# Redesigning a Two-Helix Minibinder Against a DUF86 Domain Protein

The target is a DUF86 domain-containing protein from Coriobacteriia, and the binder is a 70-residue minibinder built mainly from two helices.

Target sequence: MRRERQVPENARAFIIQKVIRNAELINRRIEENYITKDSYARSTDYQGLLTMPMLRICELVSEYTIVFEGIDPEYPWRDVAKMRSKIAHPYGGFDFDFVWEAIQVDLPGLVAVCKRAIC

Starting binder sequence: LSKEALETMAKIIKLVRELDSLDRQLEKIENSKDAKSKKNKKRMEKLYAKRNKTADKKDYYYDKLEELLD

A model of the two together, with the target as the first chain:
């Protein structure tokens, strides 16, 4: 089932790098703003600053699933793509606690897999 | 956060929700018993075209957001 956008072969590294750059943006924003779980939960600004790049990561995986499955077919890329729906729930509201947990628990492993692909 | 950045975030969020809705509609057709009918193939073609247009608009606003926050 073809749900992803077409990508030239020489653009695959660029797409993988976009995931890595968005993850680095998340980490930089946490560090520079001293964001904690508590300050994130209390600040709509911090929620936006972290959710938007996390959402973009999930969308990139969803849009270019063939690229990411080509990195490591055993990695659960489809679960990453499904996070898009959990973050921007169709019945309204964001699950900001889910976003924080995904950043802390899931993002490091995702970045590691992506970095191995471009070394 | 500037007012323009917050408005841009809201536009991206709306477009992401639209993409999620389009993907759910496509999945429903793909899982139906008559998924390969000429009617349903035409419906999926239209949904994929709208999905691609919506995704391009979302990427434009992501690029705009990065400039606003940079």
């Amino acid at each position: 089932m073809r749900r992803e956008r077409q990508v030239p072969e020489n653009a695959r590294a660029f797409i993988i790098q976009k995931v890595i750059r968005n993850a680095e943006l998340i980490n930089r924003r946490i560090e520079e703003n001293y964001i904690t779980k508590d300050s994130y939960a209390r600040s709509t600004d911090y929620q936006g600053l972290l959710t938007m790049p996390m959402l973009r990561i999930c969308e990139l995986v969803s849009e270019y699933t063939i690229v990411f499955e080509g990195i490591d077919p055993e990695y659960p890329w489809r679960d990453v793509a499904k996070m898009r729906s959990k973050i921007a729930h169709p019945y309204g509201g964001f699950d900001f606690d889910f976003v924080w947990e995904a950043i802390q628990v899931d993002l490091p492993g995702l970045v590691a897999v992506c970095k191995r692909a471009i070394c | 956060l500037s007012k323009e950045a917050l408005e841009t975030m809201a536009k991206i969020i709306k477009l992401v929700r639209e993409l999620d809705s389009l993907d759910r509609q496509l999945e429903k057709i793909e899982n139906s018993k008559d998924a390969k009918s000429k009617k349903n193939k035409k419906r999926m073609e239209k949904l994929y075209a709208k999905r691609n247009k919506t995704a391009d608009k979302k990427d434009y606003y992501y690029d705009k957001l990065e400039e606003l926050l940079d």

Every structure and every outcome described here was computed; none was measured in an assay.

The modelled site on the target is mostly helical. At its centre lies a patch of nonpolar side chains, L49, M52 and L55, with G48 beside them. Charged and polar residues surround it: T44 and D45 at one end, R29 nearby, and R56, E59, E63 and R84 along the flank. Flexible segments, including M1 to E4 and the region around H89 and F94, complete the surface.

The starting binder matched this pattern in part. Its L1, M9, I12, I13, L65 and L69 touched the nonpolar patch. D20 and D23 paired with target R84, D63 and E66 with R56, and K58 with E59 and E63. Each variant below carries one replacement and is compared with the parent sequence, meaning the best design up to that point.

## L6Y

Position 6 is on the binder's first helix, near the T44 and D45 end of the site. The L6Y variant came out ahead of the parent sequence in the prediction. L6 had no steady contact with the target. Y6 formed hydrogen bonds to the side chains and backbone of T44 and D45 and also packed against both. A likely reason is that tyrosine's hydroxyl group suits this polar spot, where leucine could offer no hydrogen bond. L6Y was carried forward.

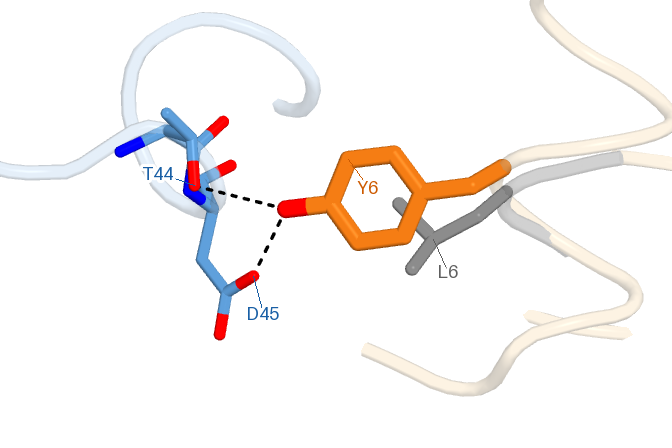
Close-up of L6Y, with the old side chain in gray, the new one in orange and target residues T44 and D45 in blue. Throughout, dashed lines are the polar contacts of just the one model drawn; the text goes by what most predictions agree on, which may be fewer bonds.

## D59Q

Position 59 is on the second helix, facing a charged part of the target. D59Q came out far behind in the prediction. In the parent sequence, D59 made salt bridges with target R5 and R56, although it also sat close to the like-charged E63. Q59 kept only a hydrogen bond to R56. The whole binder shifted, and contacts from L1 to L49 and from E30 to R2 disappeared. Glutamine is neutral, so the loss of charge pairing with two arginines probably contributed. The parent sequence stayed as it was.

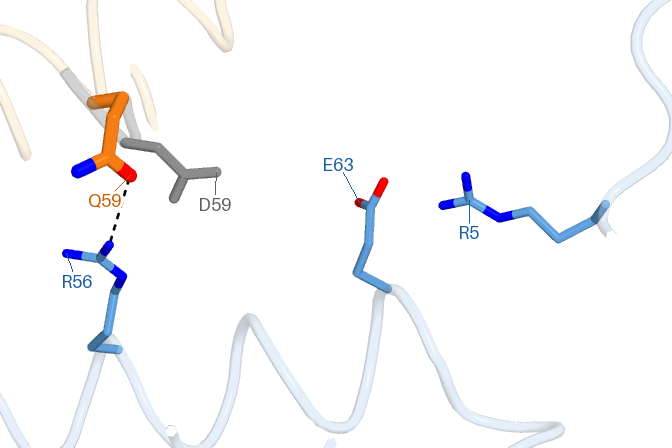
Close-up of D59Q, with target residues R5, R56 and E63.

## R51Y

R51, also on the second helix, reached the target's N-terminal segment. Replacing it with tyrosine left the prediction about level with the parent sequence. R51 had made a hydrogen bond to the backbone of R3; Y51 made one to R84 instead. Contacts from E30 to R2 and from Y48 to the backbone of R3 were also lost. One polar contact was exchanged for another, which may be why the change was close to neutral. R51 was kept.

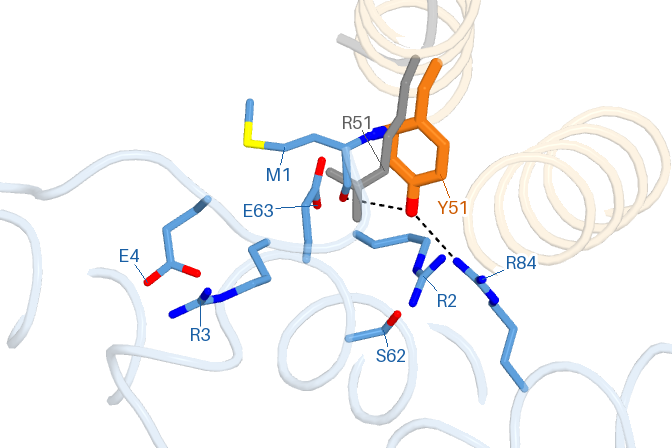
Close-up of R51Y, with the surrounding target residues M1, R2, R3, E4, S62, E63 and R84.

## R17Q

Position 17 is on the first helix, beside the target segment that runs from A88 to F94. R17Q came out ahead in the prediction. R17 had made hydrogen bonds to the backbone of H89 and G93 and packed on G92. The shorter Q17 made a hydrogen bond to the backbone of A88 and packed on A88 and H89. Nearby, V16 gained contact with A88, and D20 gained a hydrogen bond to S85, while I13 lost its contact with F94. Contacts with the backbone do not require a charged side chain, so a neutral polar residue plausibly serves here. R17Q joined L6Y in the parent sequence.

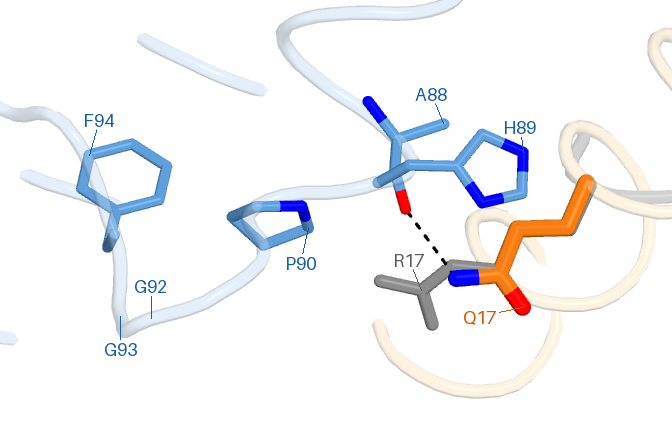
Close-up of R17Q, with target residues A88, H89, P90, G92, G93 and F94.

## K41Q

K41 is on the second helix, away from the interface. K41Q finished about level with the parent sequence. Neither side chain had a steady contact with the target, which fits the small effect. Elsewhere, D23 gained a salt bridge with R2, while R51 came close to the same residue, like charge against like. K41 was retained.

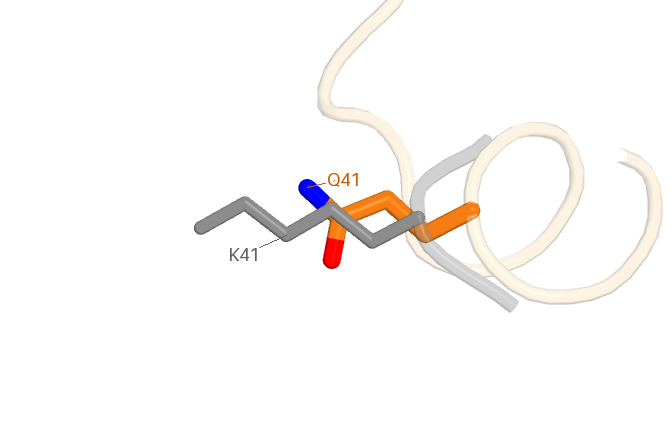
Close-up of K41Q, where no target residue is close enough to be drawn.

## L65D

L65 is on the second helix and packed against M52, in the nonpolar patch. The L65D variant came out behind in the prediction. D65 still touched M52 and gained a salt bridge with R29, but the binder shifted. L1 lost its contacts with D45 and L49, and Y6 lost its hydrogen bond to the T44 side chain. A charged group is a poor match for a nonpolar neighbour such as M52, and the new salt bridge apparently did not make up for that. L65 remained.

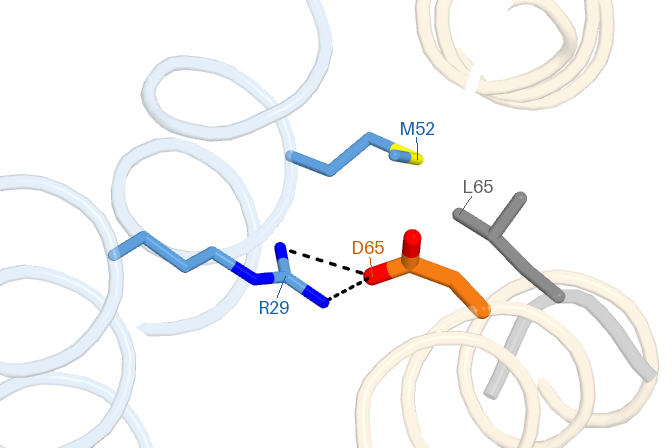
Close-up of L65D, with target residues R29 and M52.

## Y6L

This replacement restored the original leucine at position 6, now alongside Q17. It came out far behind in the prediction. The hydrogen bonds from Y6 to T44 and D45 vanished, and L6 made only slight contact with D45. I13 regained its contact with F94, but that did not offset the loss. Together with L6Y, this result supports the inference that a polar side chain is favored here. Y6 stayed.

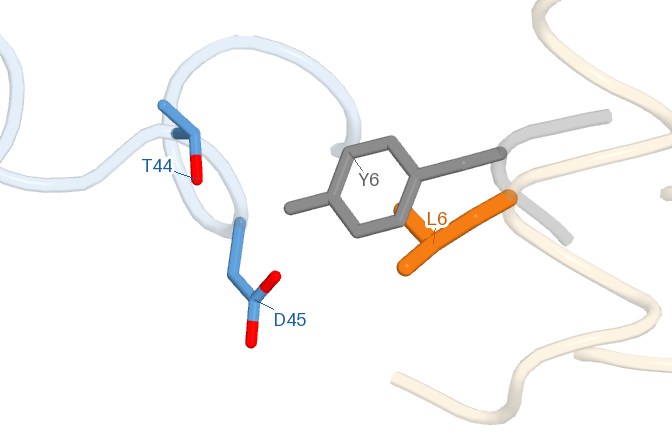
Close-up of Y6L, with target residues T44 and D45.

## L69R

L69 lies near the end of the second helix and packed on target L49. L69R came out far behind in the prediction. R69 lost the contact with L49 and sat near R29, another positive charge. V16 also lost contacts with E59 and A88. Repulsion between the two arginines, added to the loss of a nonpolar contact, is a reasonable explanation. L69 was kept.

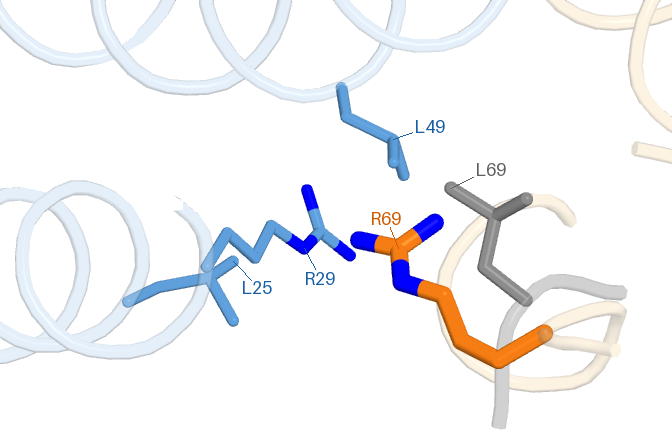
Close-up of L69R, with target residues L25, R29 and L49.

## I12W

I12 is on the first helix and packed on M52. I12W came out far behind: the prediction no longer settled on a reliable placement for the binder, so no contacts can be compared. Tryptophan is much larger than isoleucine, and the space beside M52 may not accommodate it. I12 was retained.

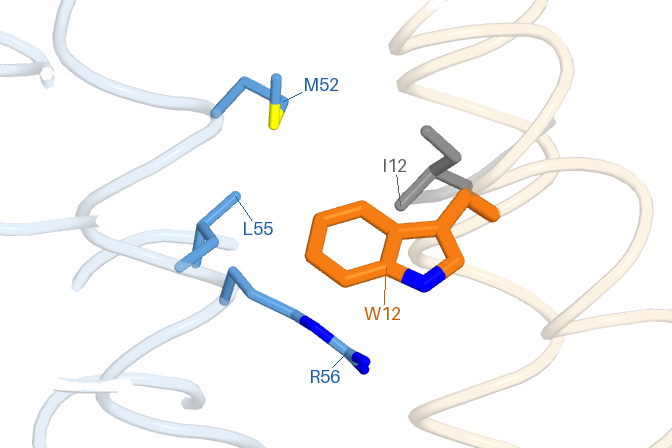
Close-up of I12W, with target residues M52, L55 and R56.

## L1F

L1 begins the binder, in a loop. Its backbone made a hydrogen bond to D45, and its side chain packed on D45 and L49. L1F came out far behind in the prediction, even though F1 kept all of these contacts. Y6 lost its hydrogen bond to the backbone of D45, and V16 lost contact with A88. Phenylalanine's greater bulk may have disturbed the neighbourhood, but the contacts do not fully explain so large a drop. L1 stayed.

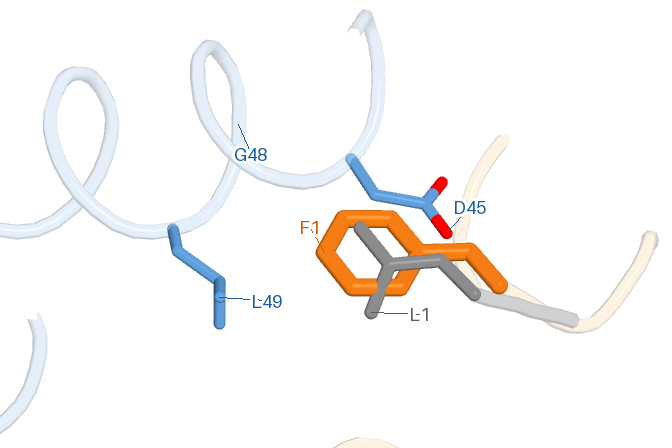
Close-up of L1F, with target residues D45, G48 and L49.

## L65I

Here a nonpolar residue replaced another of the same size at position 65. L65I nevertheless came out far behind in the prediction. I65 still packed on M52, but I12 and I13 lost their contacts with that residue, and L1 lost its contact with L49. Leucine and isoleucine differ only in where they branch, so shape may matter here, though the contacts leave the size of the effect unexplained. L65 was kept.

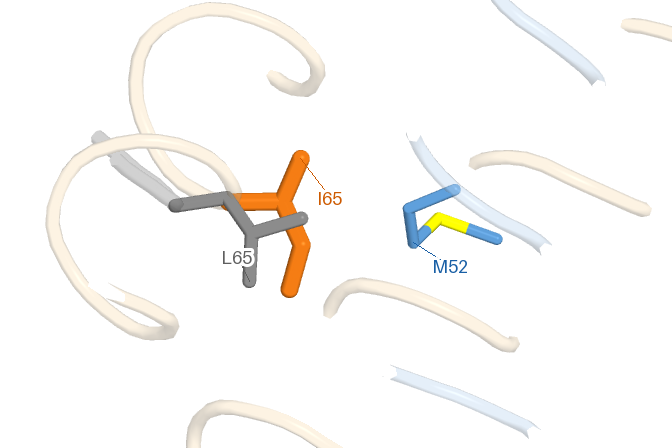
Close-up of L65I, with target residue M52.

## L69A

With alanine at position 69, the variant came out behind in the prediction. L69 had packed on L49, whereas the small A69 made only marginal contact with L49 and R29. V16 also lost contacts with E59 and A88, although D63 gained a salt bridge with R56. Alanine is nonpolar but probably too short to fill the space leucine occupied. The parent sequence was unchanged.

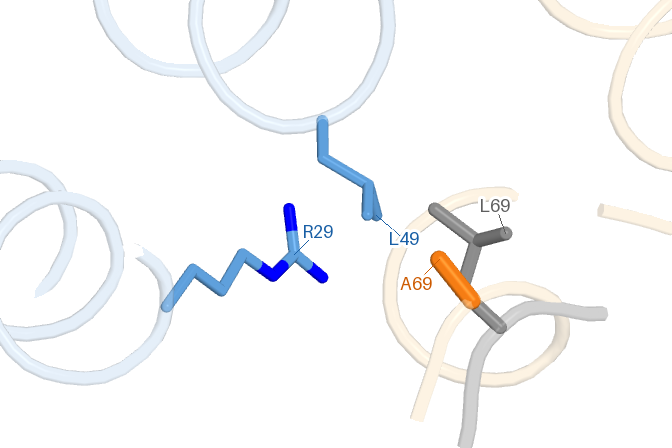
Close-up of L69A, with target residues R29 and L49.

## L69Q

Glutamine at position 69 also came out behind in the prediction. Q69 exchanged the contact with L49 for a hydrogen bond to R29. That polar contact evidently did not replace the nonpolar one, in keeping with the other variants at this position. L69 remained.

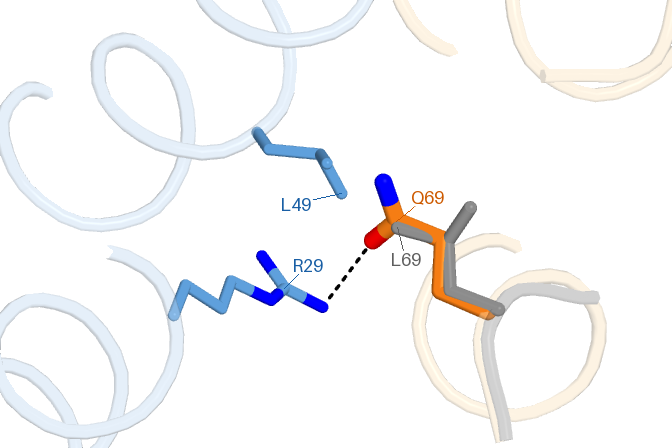
Close-up of L69Q, with target residues R29 and L49.

## L65E

L65E came out far behind in the prediction. Like D65, E65 formed a salt bridge with R29 and still touched M52, and again the binder shifted. L1 lost its backbone hydrogen bond to D45, and Y6 lost its hydrogen bond to the T44 side chain. A longer acidic side chain fared no better than the shorter one, so pairing with R29 does not seem to repay the placement of charge beside M52. L65 was retained.

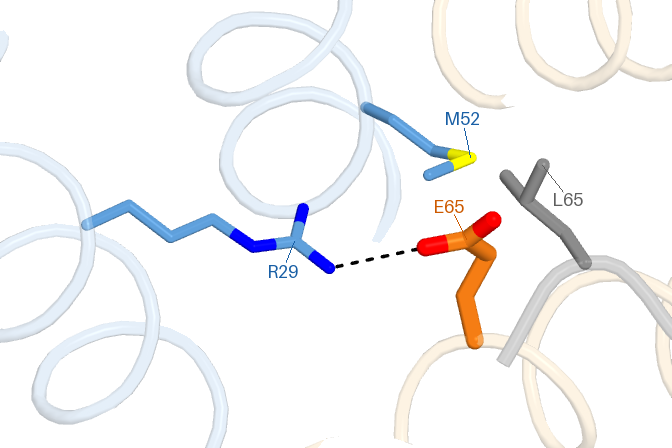
Close-up of L65E, with target residues R29 and M52.

## Y6R

Arginine at position 6 came out far behind in the prediction. R6 formed a salt bridge with D45, but the hydrogen bonds that Y6 had made to T44 and D45 were lost. V16 also lost contacts with E59 and A88. Opposite charge alone was apparently a weaker match for this spot than tyrosine's combination of hydroxyl and aromatic ring. Y6 was kept.

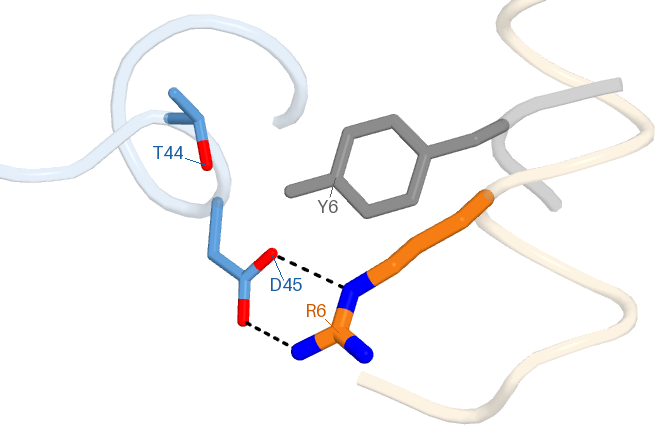
Close-up of Y6R, with target residues T44 and D45.

## Y62F

Y62 is on the second helix, where the nonpolar patch meets R56 and E59. Y62F came out ahead in the prediction. Y62 had made hydrogen bonds to E59 and to the backbone of M52 and R56. F62 gave these up, kept its packing on M52 and R56, and added L55. R51 also gained a salt bridge with E59. Phenylalanine keeps the aromatic ring without the hydroxyl, which plausibly suits the nonpolar surroundings of M52 and L55. Y62F joined L6Y and R17Q in the parent sequence.

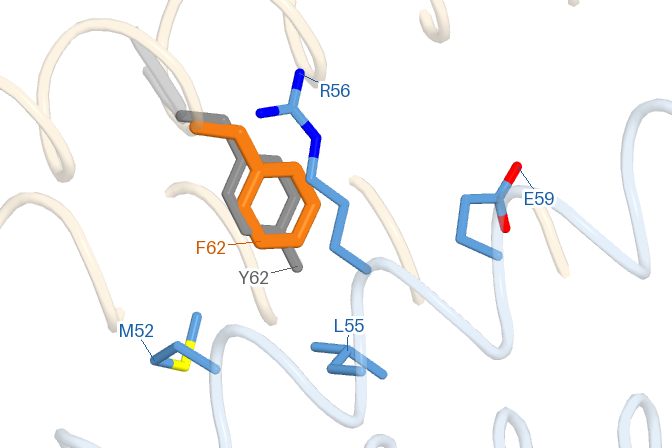
Close-up of Y62F, with target residues M52, L55, R56 and E59.

## L19Y

L19 is on the first helix and packed on E59. L19Y came out behind in the prediction. Y19 packed on E63 instead. R51 lost its salt bridge with E59 and its contact with E63, and D20 lost its hydrogen bond to S85. The larger tyrosine may have crowded these charged neighbours. L19 was kept.

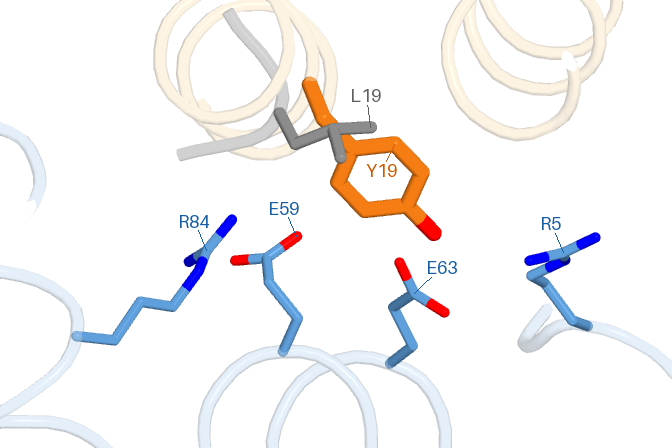
Close-up of L19Y, with target residues R5, E59, E63 and R84.

## The Best Design: L6Y/R17Q/Y62F

The best design carries three replacements and came out far ahead of the starting binder in the prediction, with a confidently modelled interface.

Best binder sequence: LSKEAYETMAKIIKLVQELDSLDRQLEKIENSKDAKSKKNKKRMEKLYAKRNKTADKKDYYFDKLEELLD

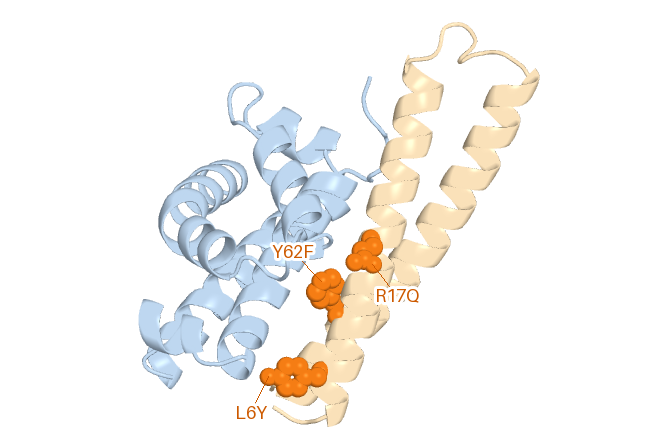
The whole complex, with the target in pale blue, the binder in pale orange, and the side chains that differ from the starting design shown as orange spheres.

## What This Target Wants from a Binder

The predictions favor a nonpolar core facing L49, M52 and L55. Leucine was best among the residues tried at positions 65 and 69. At 65, acids and even isoleucine fell behind; at 69, alanine, glutamine and arginine did. Phenylalanine at 62 was favored over tyrosine. Added bulk is risky: I12W and L1F both fell far behind, although the reason for the second is unclear.

At the T44 and D45 end, position 6 favors tyrosine, ahead of both leucine and arginine. Near A88 and H89, glutamine at position 17 was favored over arginine, though neighbouring contacts changed as well.

Around the core, charges should complement the target. D59 faces R56, and its replacement by glutamine was strongly disfavored. D20 and D23 pair with R84, D63 and E66 with R56, and K58 with E63; these pairings appear in the model but were not tested by replacement. Position 51 tolerated tyrosine in an earlier parent sequence, and position 41, away from the interface, tolerated glutamine.

What the predictions advise against is placing charge beside M52 or L49, adding positive charge near R29, and trading a well-packed nonpolar side chain for a single new polar contact.